# Editing a minibinder against a bacterial RES domain-containing protein

Target sequence: MLLWRLSGKQHAQALDGGYGLHFDGRWNTVGHAVTYCATSPALCVLEKLVHIEDPALLPELVMVCYEVPDGVPVQDVRLTDLPADWRRNEAWSQERGDAWHEGRSTLLLRVPSAIVPIGGSPDLNVLINQGHAAAANVRIIDQEPFSLDPRLF

Starting binder: KKYAKQFGLNSDDAEDVYEKGIKLYNSLKSVIKDELKNEDDKEERKKDLKEAEKFKKKLKENKGDSKKLKEVFDDLPDELYEFAVPYIFDGF

In silico complex, binder last:
């Protein structure tokens, strides 16, 4: 399967989960080597747009494409599995993601996007557990310089 | 000098702004220490670590005042902001 990450150029070649090691995310607390991807480049753009107030302060961006072999272990979190307030309850989602990461049960965790929370949608966030043995089979297959269209601002 | 906006500091709740500041400090410290392990020239990273400690001190001095806490973020040295920028946009 293909996964995408919109990355700052400095870290585009890294697949070490450096974000989750140093920063809290919606689905992790600090100290968990997790890489955040999406099922499409468009969703990557949307996930960044909601946090950008001044595009002049953006780093140089790269759209990274990953290839994940078929048959890797995957776990799904569905909208029906979530508490009603999940988008405003990051403590809950962080605990859920940390448990998945620490358990090392699957390489991938597929979760709803807080931006496009639609049941059955192909638009998903996908977390990679960089501590899982199968992480070595994930490959970067493309890296393209990327700039946000000025009309988005 | 508009770094507060990039950290999503829209709340007037001083406790919330303070907690976000401490989380940023912990992240900056973590990144800088990790780079110290891999750097040939460690003196620049030691200076950056000292700047991160000053940031934490300013946060503590202004605890309870959301407006002054946001000013501490706005005055974050460019070098420290640059450590955070590549990571801020990697998460969802």
């Amino acid at each position: 399967m293909l996964l995408w990450r919109l990355s700052g150029k400095q870290h585009a070649q890294a697949l070490d989960g450096g974000y989750g090691l140093h920063f809290d995310g919606r689905w992790n607390t600090v100290g968990h080597a997790v890489t955040y991807c999406a099922t499409s480049p468009a969703l990557c753009v949307l996930e960044k747009l909601v946090h950008i107030e001044d595009p002049a302060l953006l780093p140089e961006l790269v759209m990274v494409c990953y290839e994940v072999p078929d048959g890797v272990p995957v776990q799904d979190v569905r909208l029906t599995d979530l508490p009603a307030d999940w988008r405003r309850n990051e403590a809950w989602s962080q605990e859920r993601g940390d448990a998945w990461h620490e358990g090392r049960s699957t390489l991938l965790l597929r979760v709803p996007s807080a931006i496009v929370p639609i049941g059955g949608s192909p638009d998903l966030n996908v977390l990679i557990n960089q501590g899982h043995a199968a992480a070595a089979n994930v490959r970067i297959i493309d890296q393209e310089p990327f700039s946000l269209d000025p009309r988005l601002f | 000098k508009k770094y507060a906006k990039q950290f999503g500091l829209n709340s007037d709740d001083a406790e919330d702004v303070y907690e976000k500041g401490i989380k940023l400090y912990n992240s900056l410290k973590s990144v800088i220490k990790d780079e110290l392990k891999n750097e040939d020239d460690k003196e620049e990273r030691k200076k950056d670590l000292k700047e991160a400690e000053k940031f934490k001190k300013k946060l503590k001095e202004n605890k309870g005042d959301s407006k002054k806490l946001k000013e501490v973020f706005d005055d974050l040295p460019d070098e420290l902001y640059e450590f955070a920028v590549p990571y801020i946009f990697d998460g969802f």

Every structure and binding outcome here is computed, not measured.

## Helix 2, helix 5 and the N-terminal helix

Design 1 applies E35N and V85I to the starting binder, our first reference. Binder Glu35 has no steady target contact, and Val85 rests on target Pro59. Is binding increased, decreased or unchanged?

Prediction: Essentially unchanged. Asn35 stays out of contact and Ile85 still rests on Pro59, so the extra carbon seems to add little. The reference stays.

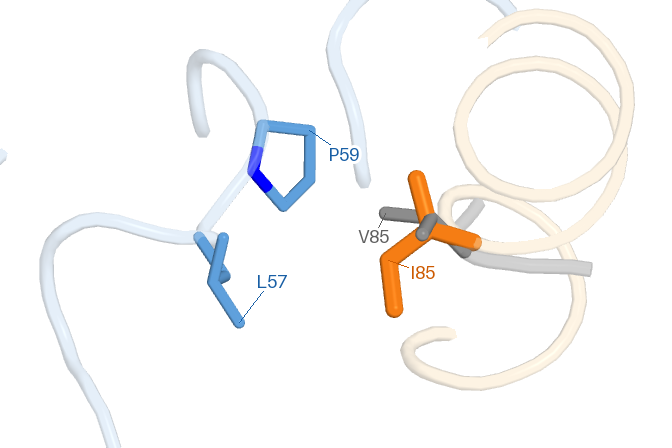
V85I beside target Leu57 and Pro59, with the old side chain gray, the new one orange and target residues blue. Only one of the repeated predictions is pictured each time, with dashes for its possible hydrogen bonds; the text follows the consensus of the predictions, so the two can differ.

Design 2 combines Q6L and V31D. Binder Gln6 hydrogen-bonds to the backbone of target Asp54 and touches Leu57, while binder Val31 lies against target His22. Should we expect a boost?

Prediction: No, expect a steep decline. No reliable bound arrangement emerges. Leucine cannot make glutamine's hydrogen bond, and aspartate puts a charge where a nonpolar group sat, so either could be responsible.

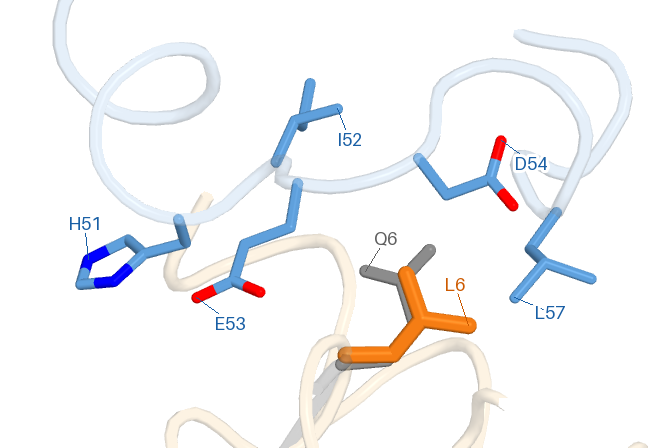
Q6L overlaid on the earlier pose, near target His51 through Asp54 and Leu57.

Design 3 carries S27Q and D34S. Binder Ser27 hydrogen-bonds to the backbone of target His22 and touches Phe23; binder Asp34 also meets His22. Would it bind any differently from the reference?

Prediction: Yes, more weakly. Gln27 keeps Phe23 but loses the hydrogen bond, Ser34 only grazes His22, and binder Tyr87 leaves His22 too. That looser hold probably outweighs new contacts from binder Phe89 to target His51 and binder Asp90 to target Lys48.

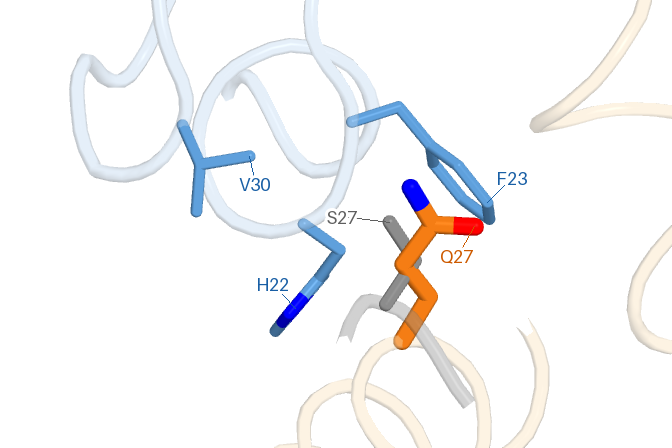
S27Q beside target His22, Phe23 and Val30.

Design 4 makes S27N alone, replacing the same serine beside target His22 and Phe23. Does binding rise, fall or hold steady?

Prediction: It holds about steady. Asparagine, shorter than glutamine, preserves both the hydrogen bond and the Phe23 contact. Binder Tyr87 loses His22 while binder Asp90 gains a salt bridge to target Lys48, perhaps an even trade. Ser27 stays.

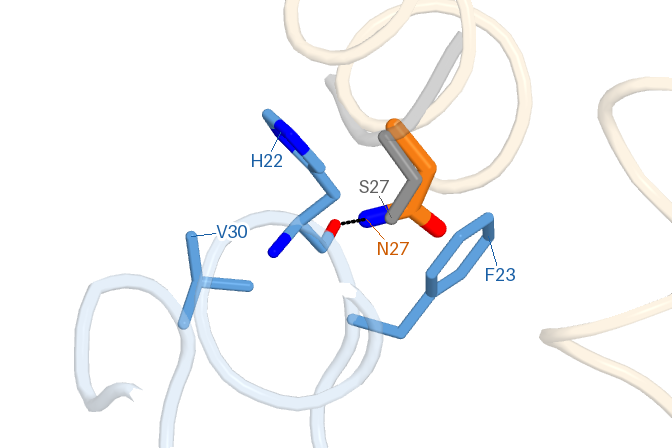
S27N beside target His22, Phe23 and Val30.

Design 5 pairs S27V, at the serine bonded to target His22, with E35Y, at a binder position without steady contact. Is a boost likely?

Prediction: No, expect a large drop. The complex has no dependable pose. Valine is branched and has no hydroxyl to offer the target backbone, a plausible cause, although the bulky Tyr35 may contribute.

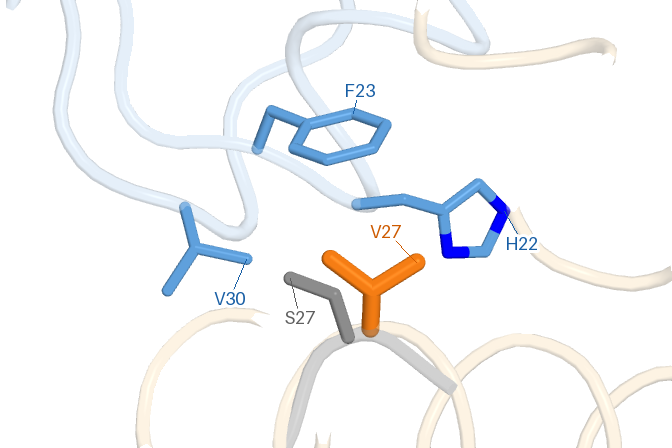
S27V with target His22, Phe23 and Val30.

Design 6 introduces K29E and V85Q. Binder Lys29 has no lasting contact with the target, and Val85 sits on target Pro59. Would binding differ from the reference?

Prediction: Yes, it is stronger. Gln85 keeps Pro59 and adds a hydrogen bond to the backbone of target Leu57, which neither valine nor isoleucine can do with its side chain. That is a likely reason, though Glu29, still out of contact, could help indirectly. Both edits carry forward into the new reference.

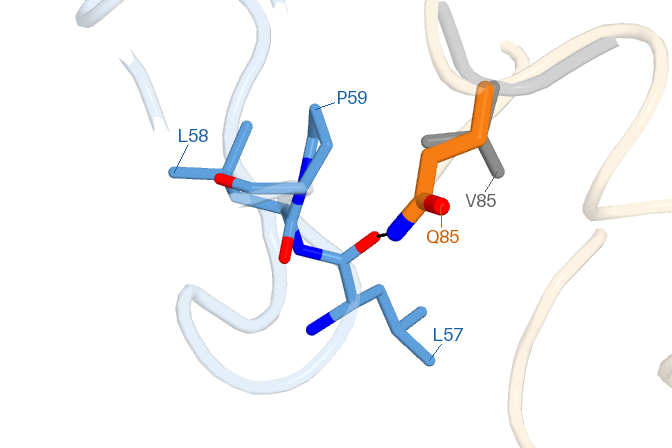
V85Q beside target Leu57, Leu58 and Pro59.

## Around target His22, Phe23 and Lys48

Design 7 makes S27N on this reference, where binder Ser27 still engages target His22 and Phe23. Is binding increased, decreased or unchanged?

Prediction: Decreased. Asn27 keeps serine's contacts, but binder Tyr87 loses His22 and binder Ala84 loses Phe23. The larger side chain may nudge its neighbors away, this time with no compensating gain. An edit that is neutral in one background can be costly in another.

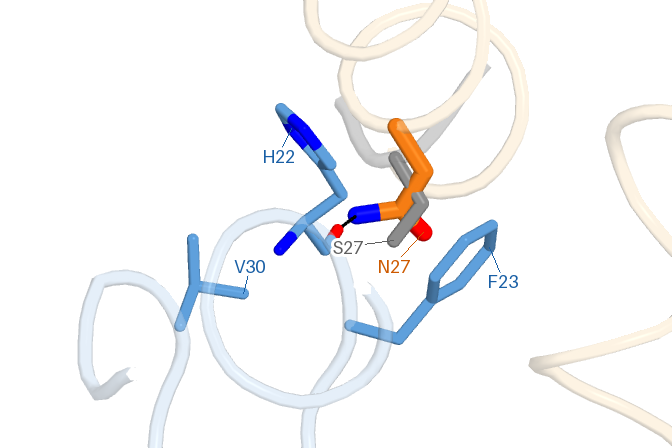
S27N with target His22, Phe23 and Val30.

Design 8 combines D34T and A84S. Binder Asp34 touches target His22, and binder Ala84 touches target Phe23. Should we expect tighter binding?

Prediction: No, expect a decline. Thr34 and Ser84 keep the same partners, so the contacts do not explain it. Losing a negative charge near histidine, or placing a hydroxyl against an aromatic ring, might matter.

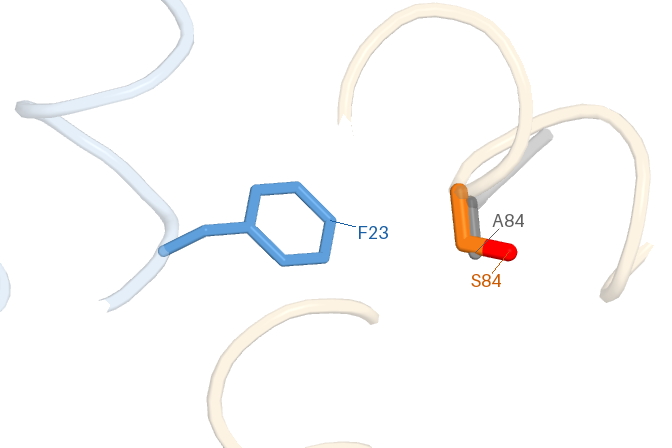
A84S beside target Phe23.

Design 9 carries S27A and F89H. Binder Ser27 bonds to the target His22 backbone and touches Phe23, while binder Phe89 nestles against target Lys48, His51 and Leu58. Would it bind differently?

Prediction: Yes, more weakly. Ala27 keeps Phe23 but cannot make the hydrogen bond, His89 packs only against His51, and binder Ala84 loses Phe23. The missing hydroxyl and the smaller, more polar ring are both plausible costs.

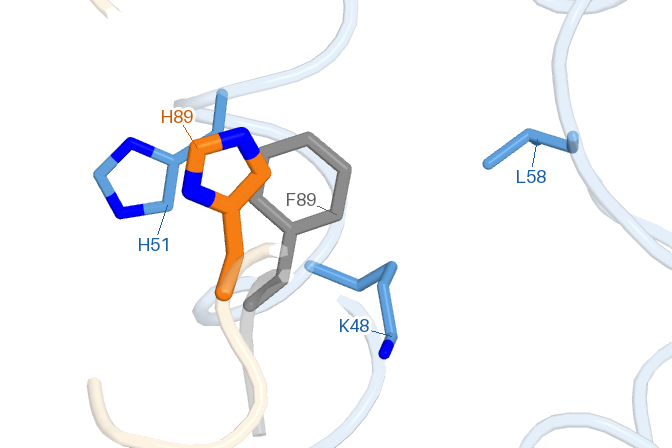
F89H among target Lys48, His51 and Leu58.

Design 10 makes Q85Y and F89E. Binder Gln85 bonds to the target Leu57 backbone and touches Pro59; binder Phe89 meets target Lys48, His51 and Leu58. Does binding go up, go down or stay put?

Prediction: It goes down. Tyr85 lies on Leu58 and Pro59 without the hydrogen bond. Glu89 keeps Lys48 and His51 but loses Leu58, a poor partner for a charge. Either loss could matter. Binder Tyr87 also trades its His22 contact for a hydrogen bond to target His11.

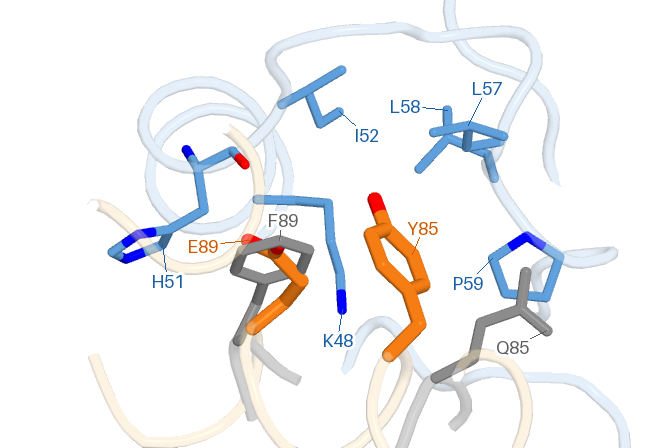
F89E and Q85Y with target Lys48, His51, Ile52 and Leu57 through Pro59.

Design 11 makes only S27H, at the binder serine tucked against target His22 and Phe23. Should we expect a boost?

Prediction: No, expect a sharp decline. No convincing bound pose is found. Histidine can donate a hydrogen bond, but its ring is probably too large for a site where even asparagine seems to disturb the neighbors.

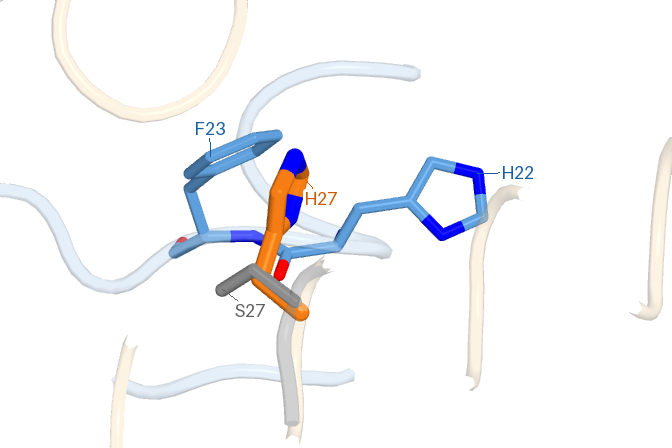
S27H overlaid on the earlier pose, beside target His22 and Phe23.

## Helix 5 and its surroundings

Design 12 pairs L24A with F83H. Neither binder Leu24 nor binder Phe83 is in steady contact with the target. Would binding differ from the reference?

Prediction: Yes, it is stronger. Ala24 and His83 make no steady contact either. Elsewhere, binder Lys2 reaches target Asp54, binder Gln6 packs against target Glu53, and binder Pro86 meets target Gln10, while binder Ala84 leaves Phe23. The helices may settle differently, but neither edit can be credited alone. This becomes the reference.

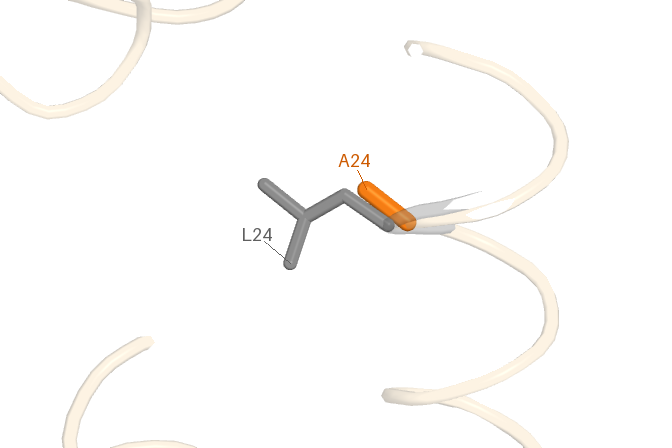
L24A, with no target residue close enough to draw.

Design 13 makes P86H. Binder Pro86 rests against target Gln10 and His11. Is binding increased, decreased or unchanged?

Prediction: Increased. His86 gives up His11 but lies along target Gly8, Lys9 and Gln10, touches Pro59, and hydrogen-bonds to the backbone of Lys9 and Gln10. Proline has no hydrogen-bond donor, so histidine's reach and polar ring likely explain the gain. P86H joins the reference.

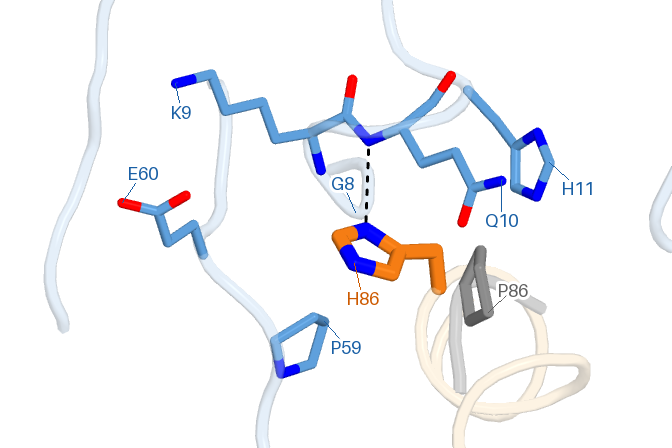
P86H with target Gly8 through His11, Pro59 and Glu60.

Design 14 combines A4K and Y87Q. Binder Ala4 has no steady contact, while binder Tyr87 sits among target His11, Gly18, Tyr19, His22 and Phe23. Is a boost likely?

Prediction: No, expect a large decline. Gln87 retains only Tyr19 and Phe23, and Lys4 just brushes target Glu53. Binder Gln6 and Tyr81 also lose backbone hydrogen bonds to the target. The missing ring is the likelier cause, though this design cannot separate the edits.

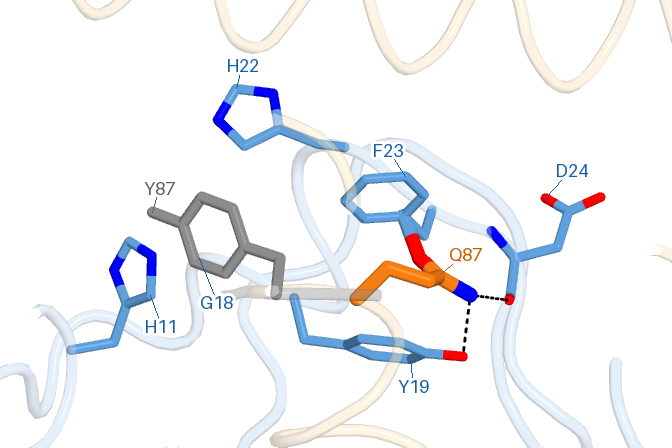
Y87Q among target His11, Gly18, Tyr19 and His22 through Asp24.

Design 15 makes Y87T alone, replacing the binder ring that spans target His11 to Phe23. Would it bind any differently?

Prediction: Yes, far more weakly. Thr87 hydrogen-bonds to His11 and touches Phe23 but loses Gly18, Tyr19 and His22. Binder Gln6, Tyr81 and Gln85 each lose a hydrogen bond to the target backbone, suggesting that the tyrosine positions the wider interface. A new bond from binder Asp90 to target Ser7 does not make up for it.

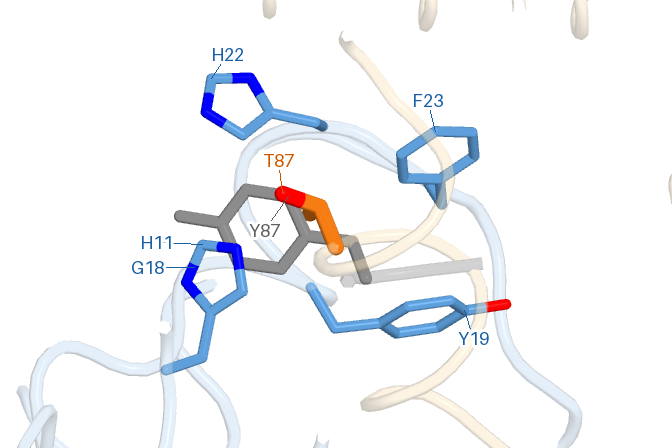
Y87T among target His11, Gly18, Tyr19, His22 and Phe23.

Design 16 carries Y87M and G91S. Binder Tyr87 occupies that same largely aromatic pocket, and binder Gly91 lightly touches target Tyr19 and His51. Does binding rise, fall or hold?

Prediction: It falls sharply. Met87 keeps only Phe23, Ser91 lies against Tyr19, and the same backbone bonds disappear as with threonine. A flexible nonpolar chain seems a poor substitute for a flat ring, though G91S may share the blame.

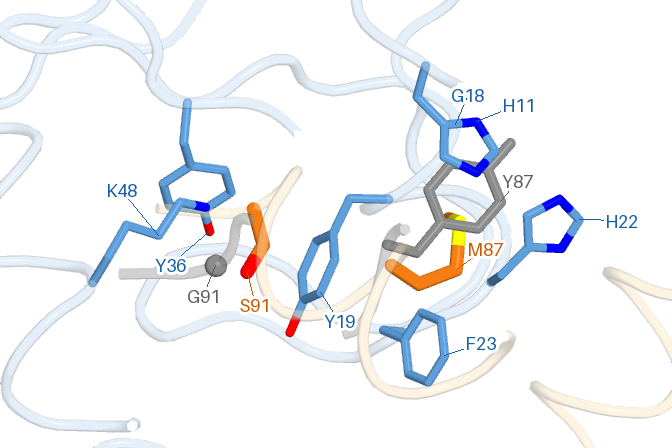
Y87M and G91S with target His11, Gly18, Tyr19, His22, Phe23, Tyr36 and Lys48.

## Target Leu57, Asp54 and the aromatic pocket

Design 17 makes Y81F. Binder Tyr81 lies against target Leu57 and hydrogen-bonds to its backbone. Should we expect a boost?

Prediction: No, expect little change. Phe81 keeps the packing without the hydrogen bond. Binder Gln85 loses a bond to the target Leu58 backbone, while binder Gln6 gains one to that of Asp54. The hydroxyl appears dispensable, but the reference keeps Tyr81.

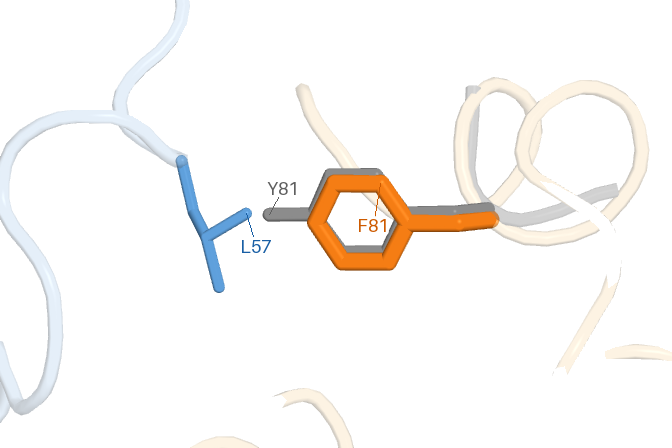
Y81F beside target Leu57.

Design 18 pairs K2E with Y87L. Binder Lys2 touches target Asp54, and binder Tyr87 contacts target His11, Gly18, Tyr19, His22 and Phe23. Would binding differ from the reference?

Prediction: Yes, it is much weaker. Leu87 reaches only Phe23, Glu2 brings a negative charge close to Asp54, and binder Asp90 loses its salt bridge to target Lys48. Repulsion and an underfilled pocket probably both count.

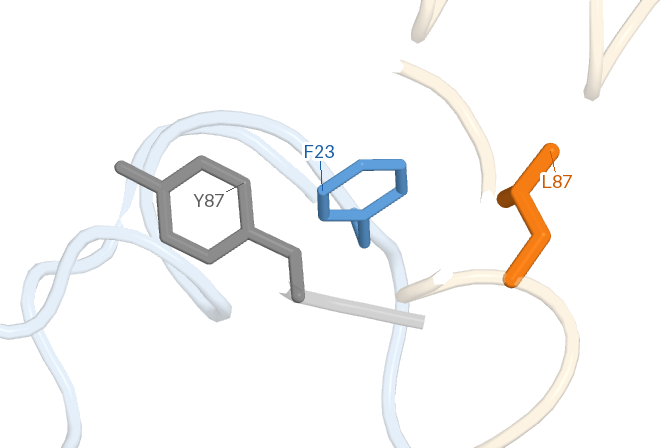
Y87L beside target Phe23, with the old binder overlaid on the new pose.

## What this target wants

The best binder is design 13, carrying L24A, K29E, F83H, V85Q and P86H. It has a confidently modelled interface and is predicted to bind far better than the start.

Final binder: KKYAKQFGLNSDDAEDVYEKGIKAYNSLESVIKDELKNEDDKEERKKDLKEAEKFKKKLKENKGDSKKLKEVFDDLPDELYEHAQHYIFDGF

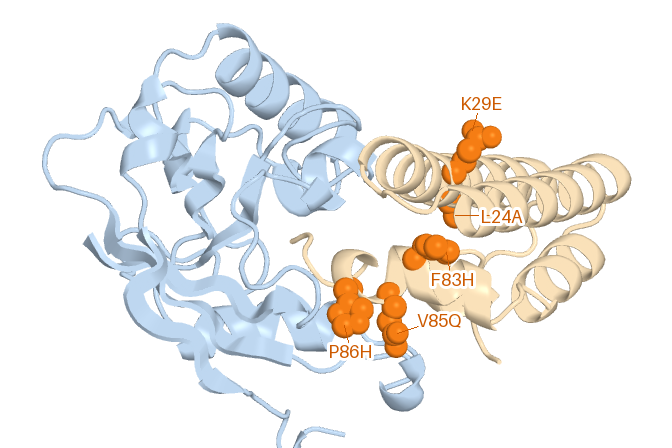
The final complex, with the target pale blue, the binder pale orange and changed side chains as orange spheres.

The predictions favor tyrosine at binder position 87, filling the pocket of target His11, Gly18, Tyr19, His22 and Phe23. Every design replacing it fares much worse, though no other aromatic is tested. At binder position 27, they favor a small hydrogen-bond donor, preferably serine, facing the His22 backbone.

They also favor polar side chains that reach exposed target backbone: His86 at Lys9 and Gln10, and probably Gln85 at Leu57 and Leu58. Position 81 accepts tyrosine or phenylalanine. Paired edits suggest keeping binder Phe89 against target Lys48 and Leu58, along with binder Gln6, Val31, Asp34 and Ala84. Binder Ala24, Glu29 and His83 accompany predicted gains without steady target contact.

The modelled interface also includes salt bridges from binder Lys23 to target Asp24 and from binder Asp90 to target Arg5 and Lys48, plus binder Phe92 packed near target Tyr36, none tested by an edit.

The predictions argue against losing the ring at 87 or adding bulk at 27 and, more tentatively, against polar replacements at 89 or negative charge at 2 and 31.